# Designing an antibody against vitellogenin-1

How does an antibody grip a surface where hydrophobic side chains lie among acids and lysines? Covering the greasy groups is favorable, but burying a charge without a partner is costly. This site on vitellogenin-1 (vit-1), a yolk protein precursor of Caenorhabditis elegans, poses that problem to an antibody Fv. All structures and binding effects here are computed, not measured.

Target sequence: SVCKVQKNQIRTFDDVLYNTPLTTCYSLIAKDCSEEPTFAVLSKKTEKNSEEMIIKVIRGEQEIVAQLQNEEIRVKVDGKKILSEDYSAHQIERLGESDIVIELPEGEVRFDGYTIKTQLPSYSRKNQLCGLCGNNDDESTNEFYTSDNTETKDIEEFHRSYLLKNEECE

Starting design: VH: EVQLVQSGAEVKKPGSSVKVSCKASGGTFSNYAISWVRQAPGQGLEWMGGIIPIFGTANYAQKFQGRVTITADESTSTAYMELSSLRSEDTAVYYCARGYYRGSAFDIWGQGTLVTVSS VL: NFMLTQPHSVSESPGKTVTISCTRSSGSIASNYVQWYQQRPGSAPTTVIYEDNQRPSGVPDRFSGSIDSSSNSASLTISGLKTEDEADYYCQSYDSSTHWVVFGGGTKLTVL

Predicted structure:
Amino acid sequence: SVCKVQKNQIRTFDDVLYNTPLTTCYSLIAKDCSEEPTFAVLSKKTEKNSEEMIIKVIRGEQEIVAQLQNEEIRVKVDGKKILSEDYSAHQIERLGESDIVIELPEGEVRFDGYTIKTQLPSYSRKNQLCGLCGNNDDESTNEFYTSDNTETKDIEEFHRSYLLKNEECE
Amino acid sequence: EVQLVQSGAEVKKPGSSVKVSCKASGGTFSNYAISWVRQAPGQGLEWMGGIIPIFGTANYAQKFQGRVTITADESTSTAYMELSSLRSEDTAVYYCARGYYRGSAFDIWGQGTLVTVSS
Amino acid sequence: NFMLTQPHSVSESPGKTVTISCTRSSGSIASNYVQWYQQRPGSAPTTVIYEDNQRPSGVPDRFSGSIDSSSNSASLTISGLKTEDEADYYCQSYDSSTHWVVFGGGTKLTVL
Repeated sequence: SVCKVQKNQIRTFDDVLYNTPLTTCYSLIAKDCSEEPTFAVLSKKTEKNSEEMIIKVIRGEQEIVAQLQNEEIRVKVDGKKILSEDYSAHQIERLGESDIVIELPEGEVRFDGYTIKTQLPSYSRKNQLCGLCGNNDDESTNEFYTSDNTETKDIEEFHRSYLLKNEECE
Repeated sequence: EVQLVQSGAEVKKPGSSVKVSCKASGGTFSNYAISWVRQAPGQGLEWMGGIIPIFGTANYAQKFQGRVTITADESTSTAYMELSSLRSEDTAVYYCARGYYRGSAFDIWGQGTLVTVSS
Repeated sequence: NFMLTQPHSVSESPGKTVTISCTRSSGSIASNYVQWYQQRPGSAPTTVIYEDNQRPSGVPDRFSGSIDSSSNSASLTISGLKTEDEADYYCQSYDSSTHWVVFGGGTKLTVL
């Protein structure tokens, strides 16, 4: 299963396409919501009217933040900038000048500054995923589950439930 | 603005446990690292452990492994630290503190909670 | 895992400059950022330096931080000392191998 975020749209793990007006606040894109979580993927826009994003991947005990700067991906692990020759030590692969893959325990996240692709096995964490990418339950209905696991048909309510709003973003 | 407000001072008997709360007001804390740091009278700062609430899994300093439990409730923006099997040497001020990520500077500190362990 | 060692105390006269060291016992000091905190009696710590050499808004430019890879140490330098600088100072870093936050033992600064 692949969830794709690009151009203010999300195609979920269950192949549901909808508009998502990401903001400069982080939103939860996909998370292992099992009893023993192994990863979380978050994203925000660099600026209110930009299609360019910043991604944060929490993987076990590591926090990986990546963004495009000067046409190159810049990566920080636990707040320390790392160079591309050190990517493999952190299970990160450079695919091109502005394109990286960050490994997950059972999948991967591909990011180029404008597109986020989260790929997981179709059998993985069925009904245990949460976030804007959906729960990966093989149902492609137009029903969404908020962060408190309440079903809604209101896309804005769904988006707001995964928005991490604070005083430093809009 | 964001503030961390901790529960009040406690007096405990040896062998009991204490649970201190830390509530974030003025915003969410889900994607920040929340740490617990204690300071015994006249001593230095000692990191006990932390949690990233959106991830939900806590990590602990070796000294406290097995005695401390750190949890978070995202719906109330509150983190908790429970320390069991209390001893007189656990008498300290307990702080919660927020960092942008693990290993970052703590940009917001709670006011501290005095826990006194005496017989 | 590693320890951060600070001098127990330092003292200096108003208007002078003091440097407080923070030496990492194993692995490179440059592997993770170093933070510095000021703590006055009865108060929670406050950040005076983050990410090795950055000052939070409101911290005077007479506070500075630096890294010396050859001695495997970080330093907090306070120039133009004022009596209000009298406090305890802690360095802090992060151990990526254990995922633990590590504090130095603290340094009491006396301004005479």

Residues are numbered sequentially along each chain, not by an antibody scheme.

## Trial 1

Problem. Heavy Y100L replaces a CDR-H3 tyrosine whose contacts are unknown, since the starting design has no reliable pose. Would dropping this substitution mean missing a better predicted binder?

Solution. Yes, predicted binding is far better, and this becomes the running best. The antibody now docks, although heavy Leu100 only grazes target Lys56 and Glu63. Removing the bulky ring may let the surrounding loop settle.

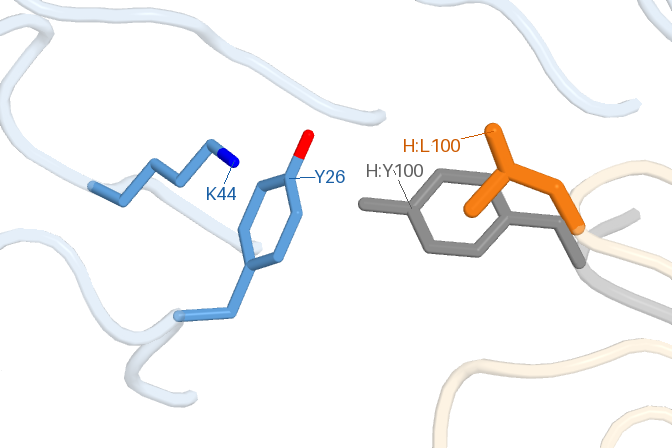
Heavy Y100L with target Tyr26 and Lys44, showing the old side chain in gray, the new in orange and the target's residues in blue. Throughout, dashed lines are the polar contacts of just the one model drawn; the text goes by what most predictions agree on, which may be fewer bonds.

## Trial 2

Problem. Heavy T28Y/I52R/F55T/Y101Q comes with light N32D. In the heavy chain, Thr28 contacts target Leu164 and Lys165, Ile52 meets target Ile58 and Glu63, Phe55 covers a patch including target Pro37, Phe39 and Ile58, and Tyr101 rests on target Glu63, Val65 and Gly79. Light Asn32 brushes target Lys80. Is predicted binding preserved, improved or reduced?

Solution. Greatly reduced, and no credible pose remains. Trading hydrophobic and aromatic side chains for polar ones probably dismantles the packing, though no single substitution can be blamed.

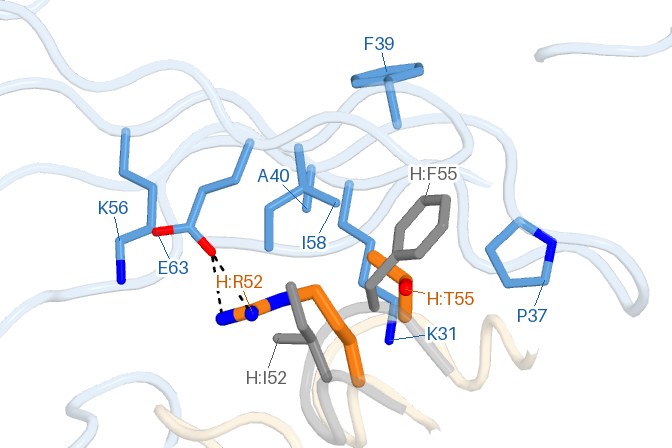
Heavy I52R/F55T with target residues including Pro37, Phe39, Ile58 and Glu63.

## Trial 3

Problem. In heavy G50A/L100K with light Q54E, only one replaced residue reaches the target: heavy Leu100, which grazes target Lys56 and Glu63. Does this variant enhance predicted binding?

Solution. No, it is sharply diminished. Heavy Lys100 and Arg98 form salt bridges with target Glu168 and Glu167, respectively, but heavy Ile52 leaves target Ile58 and heavy Tyr101 leaves target Glu63. The new charge pairs may come at the expense of more valuable packing.

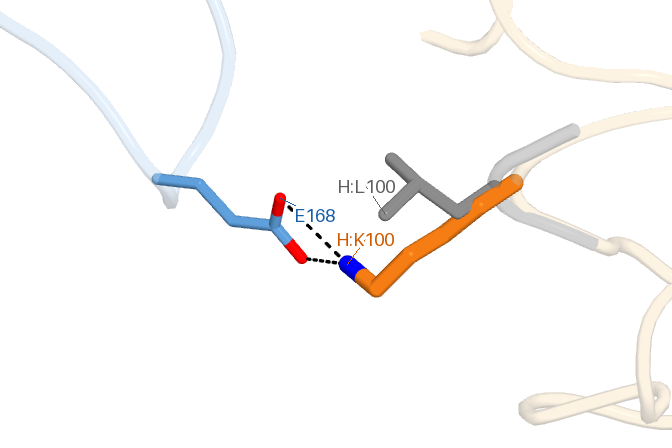
Heavy L100K with target Glu168.

## Trial 4

Problem. Heavy S35N/L100K changes the same lightly engaged leucine along with Ser35 in CDR-H1, which has no lasting target contact. Could this weaken the interaction?

Solution. Yes, it is predicted to be much weaker. The salt bridges to target Glu167 and Glu168 reappear, while heavy Ile52 again loses target Ile58 and heavy Thr28 loses target Leu164. The repetition suggests that, in these combinations, engaging the acidic loop shifts the antibody off its hydrophobic contacts.

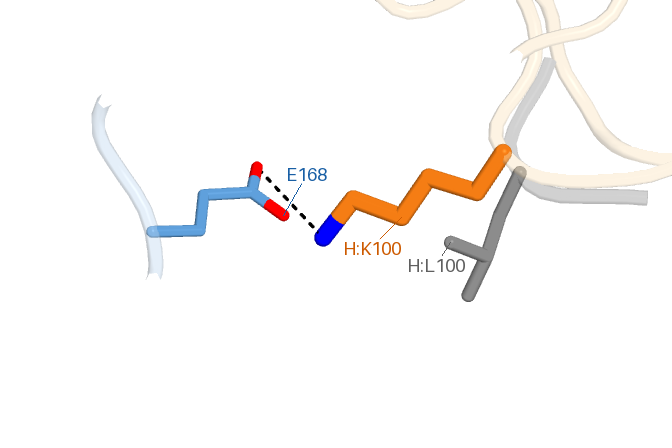
Heavy L100K with target Glu168.

## Trial 5

Problem. Heavy G27E/I52N/N59Y/L100D comes with light H99K. Heavy Ile52 sits against target Ile58 and Glu63, and light His99 hydrogen-bonds to the backbone of target Glu61. The others touch faintly: heavy Gly27 at target Lys165 and Asn166, heavy Asn59 at target Glu61, and heavy Leu100 as before. With these substitutions, would the modelled antibody hold on more firmly?

Solution. No, far less firmly, with no dependable pose. Lost packing, a lost hydrogen bond or acids added near target glutamates could each contribute.

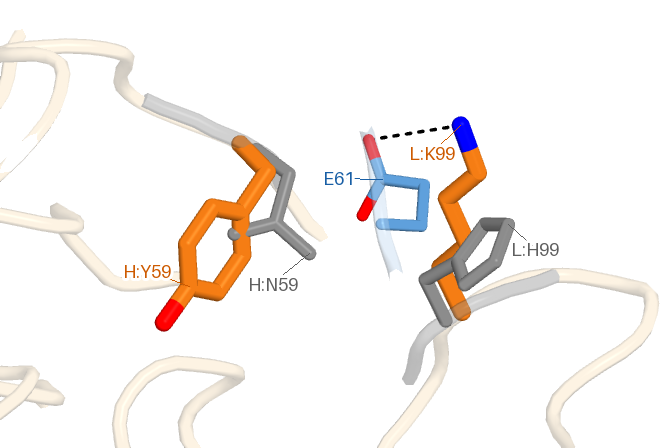
Light H99K and heavy N59Y with target Glu61, the old binder overlaid on the new pose.

## Trial 6

Problem. Heavy L100K/A105Y/I108Y alters CDR-H3, where Leu100 grazes the target and Ala105 and Ile108 make no steady contact. Would discarding this variant mean missing a better predicted binder?

Solution. No, predicted binding declines steeply, and heavy Y100L alone remains the running best. The added tyrosines might distort the loop, but without a trustworthy pose, contacts cannot explain the result.

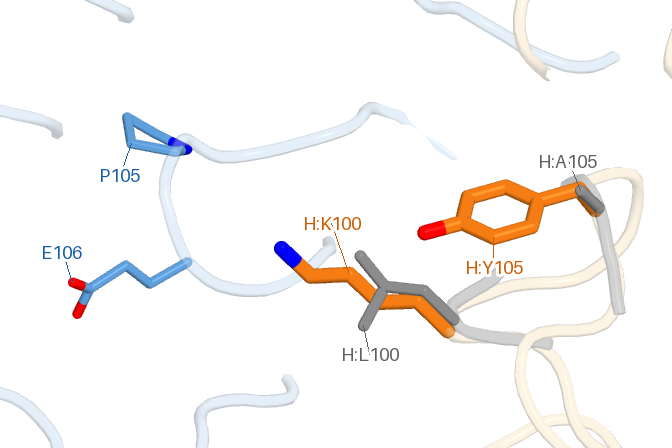
Heavy L100K/A105Y with target Pro105 and Glu106, the old binder overlaid on the new pose.

## Trial 7

Problem. Consider heavy N31D/G50A/A58P/G99S/L100K. Heavy Asn31 in CDR-H1 rests on target Leu164 and hydrogen-bonds through its backbone to target Lys56. Of the other replaced residues, only Leu100 touches the target, and lightly. Is predicted binding preserved, improved or reduced?

Solution. Improved, and all five substitutions enter the running best. Heavy Asp31 keeps the old contacts and adds a salt bridge to target Lys56. Heavy Thr57 gains a hydrogen bond to the backbone of target Pro37, while heavy Thr28 exchanges target Leu164 for a bond to target Asn166. This time heavy Lys100 merely brushes target Lys56 and Glu63, so lysine is tolerable in this setting. The Asp31 charge pair is a plausible source of the gain, but it is not isolated.

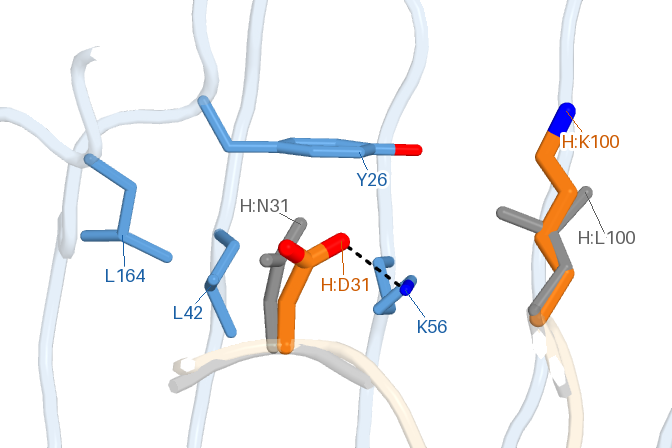
Heavy N31D/L100K with target Tyr26, Leu42, Lys56 and Leu164.

## Trial 8

Problem. Heavy T28P removes the threonine bonded to target Asn166, and light W100V replaces a CDR-L3 tryptophan with no stable target contact. Does the pair enhance predicted binding?

Solution. No, it is essentially unaltered, and neither is kept. Heavy Pro28 lies against target Asn166 and Glu168, and the heavy Gly27 backbone bonds to target Glu167. However, light Tyr94 and His99 lose their hydrogen bonds to target Asp78 and Glu61, so gains and losses may cancel.

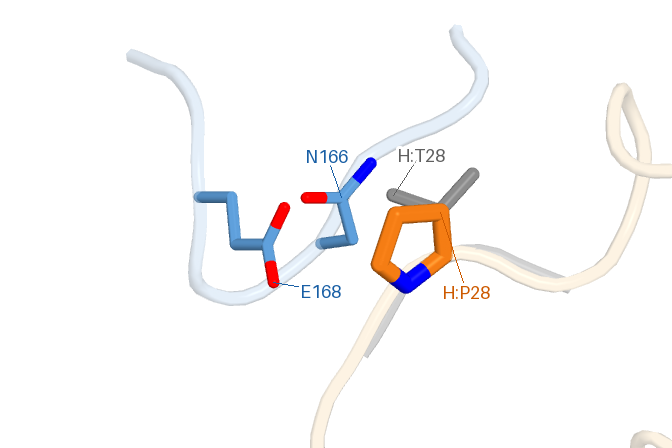
Heavy T28P with target Asn166 and Glu168.

## Trial 9

Problem. Heavy R102Y replaces a CDR-H3 arginine that lies against target Glu61, Glu63 and Asp78 and hydrogen-bonds to the Glu61 backbone. Could this weaken the interaction?

Solution. Yes, slightly, by prediction, so the arginine stays. Tyrosine retains the packing and a backbone bond to target Glu63, but both this position and light His99 lose their bonds to target Glu61. Heavy Glu1 also approaches the like charges of target Glu167 and Glu168. A positive hydrogen-bond donor probably suits this acidic patch somewhat better than a neutral ring.

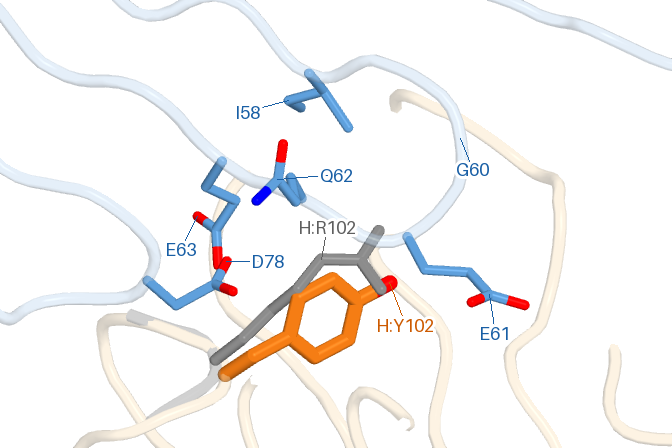
Heavy R102Y with target residues including Glu61, Glu63 and Asp78.

## Trial 10

Problem. Light T98N/V102I changes CDR-L3, where Thr98 skims target Glu61 and Val102 has no persistent contact. With this pair, would the modelled antibody hold on more firmly?

Solution. No, about as firmly as before, and the running best stands. Light Asn98 still skims target Glu61, and light Ile102 stays out of contact, as might be expected of mild changes at the periphery.

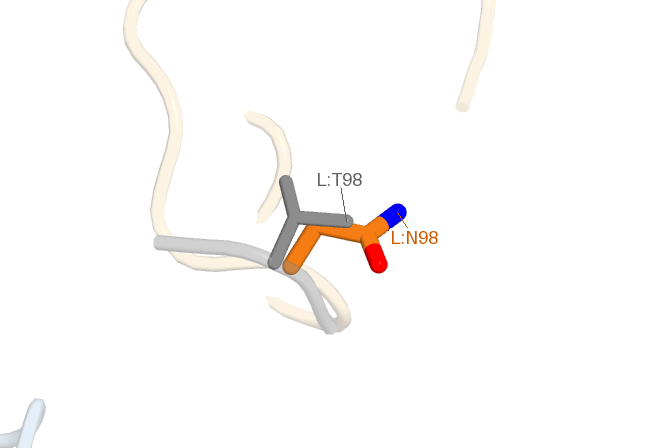
Light T98N, with no target residue near enough to draw.

## Trial 11

Problem. Heavy S99A/I108Y replaces CDR-H3 residues that do not regularly meet the target. Would leaving it out mean missing a better predicted binder?

Solution. No, predicted binding is about the same, and the pair is set aside. Neither new side chain engages the target, and contacts gained elsewhere, such as a hydrogen bond from heavy Thr28 to target Glu168, bring no evident benefit.

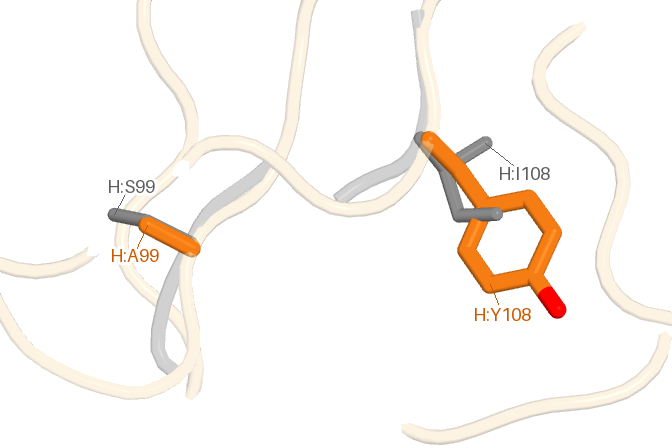
Heavy S99A/I108Y, with no target residue near enough to draw.

## Trial 12

Problem. Heavy T28P now comes with light V102I. Heavy Thr28 bonds to target Asn166, while light Val102 has no steady contact. Is predicted binding preserved, improved or reduced?

Solution. Slightly improved, and both join the running best. Heavy Pro28 again meets target Asn166 and Glu168, the heavy Gly27 backbone bonds to target Glu167, and heavy Asp31 reaches target Tyr26. Unlike in trial 8, the light-chain hydrogen bonds survive. Proline may steady CDR-H1 against the target loop, though neither substitution is tested alone.

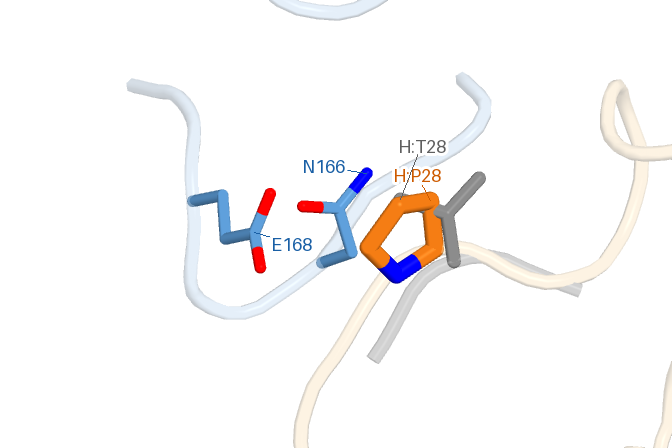
Heavy T28P with target Asn166 and Glu168.

## Trial 13

Problem. Heavy D31N/P58A with light I102V restores three starting residues. Of those replaced, only heavy Asp31 contacts the target, at its Tyr26, Lys56 and Leu164. Does this variant enhance predicted binding?

Solution. No, it is slightly diminished, and the running best is unchanged. Heavy Asn31 keeps the backbone bond to target Lys56 and the contact with target Leu164, but loses the salt bridge and target Tyr26. This supports a modest role for the charge, although the other reversions may matter.

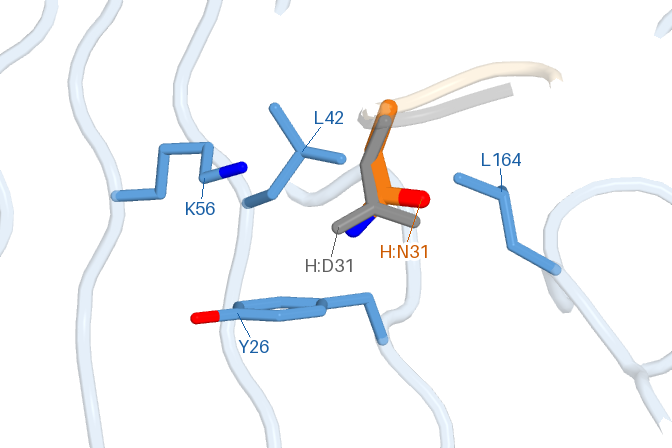
Heavy D31N with target Tyr26, Leu42, Lys56 and Leu164.

## Trial 14

Problem. Heavy I52F puts an aromatic ring in place of the CDR-H2 isoleucine resting on target Ile58. Could this weaken the interaction?

Solution. Yes, predicted binding is far weaker, and no convincing pose remains. Both side chains are hydrophobic, so shape is the likely issue: the larger, flat ring may not fit here.

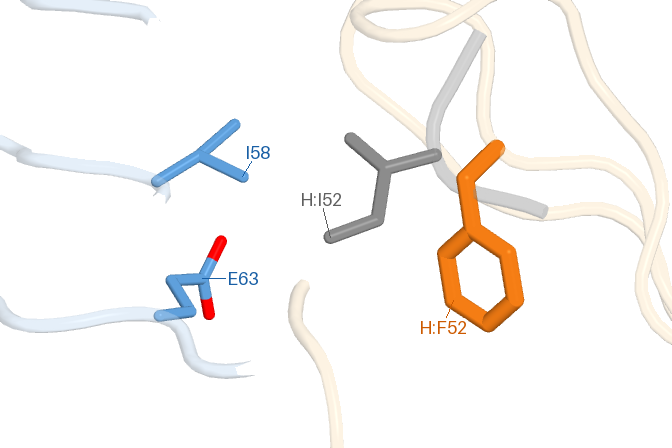
Heavy I52F with target Ile58 and Glu63.

## The resulting design

The overall best comes from trial 12 and carries heavy T28P/N31D/G50A/A58P/G99S/Y100K with light V102I. It has a confidently modelled interface and is predicted to bind far better than the start.

Final sequence: VH: EVQLVQSGAEVKKPGSSVKVSCKASGGPFSDYAISWVRQAPGQGLEWMGAIIPIFGTPNYAQKFQGRVTITADESTSTAYMELSSLRSEDTAVYYCARSKYRGSAFDIWGQGTLVTVSS VL: NFMLTQPHSVSESPGKTVTISCTRSSGSIASNYVQWYQQRPGSAPTTVIYEDNQRPSGVPDRFSGSIDSSSNSASLTISGLKTEDEADYYCQSYDSSTHWVIFGGGTKLTVL

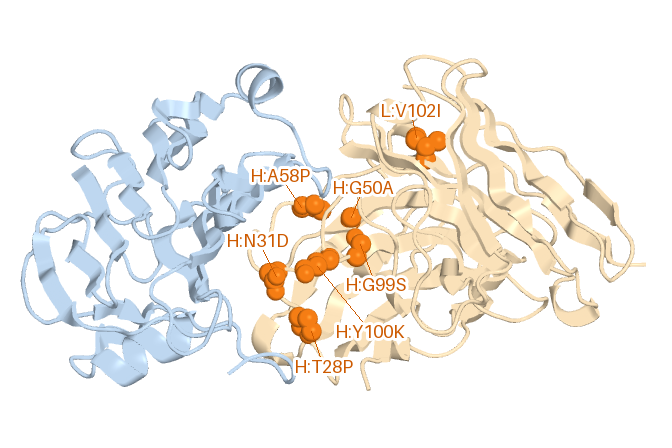
The whole final complex, with the target in pale blue, the binder in pale orange and side chains that differ from the start as orange spheres.

## What this target wants

The predictions favor a hydrophobic CDR-H2: heavy Ile52 on target Ile58, heavy Ile54 on target Leu28 and Leu42, and heavy Phe55 across target Pro37, Phe39 and Ile58. Around it they favor complementary charges, with heavy Asp31 at target Lys56 and heavy Arg102 among target Glu61, Glu63 and Asp78. The aromatic heavy Tyr101 covers target Val65, and heavy Pro28 may help a little at the loop bearing target Asn166. Light Tyr94 and His99 supply hydrogen bonds to target Asp78 and Glu61.

The predictions argue against a bulky ring at heavy position 52, combinations that make the hydrophobic contacts polar, and salt bridges to target Glu167 and Glu168 gained at the cost of packing. At heavy position 100, they prefer leucine to tyrosine and accept lysine where it stays lightly engaged and heavy Ile52 remains seated on target Ile58.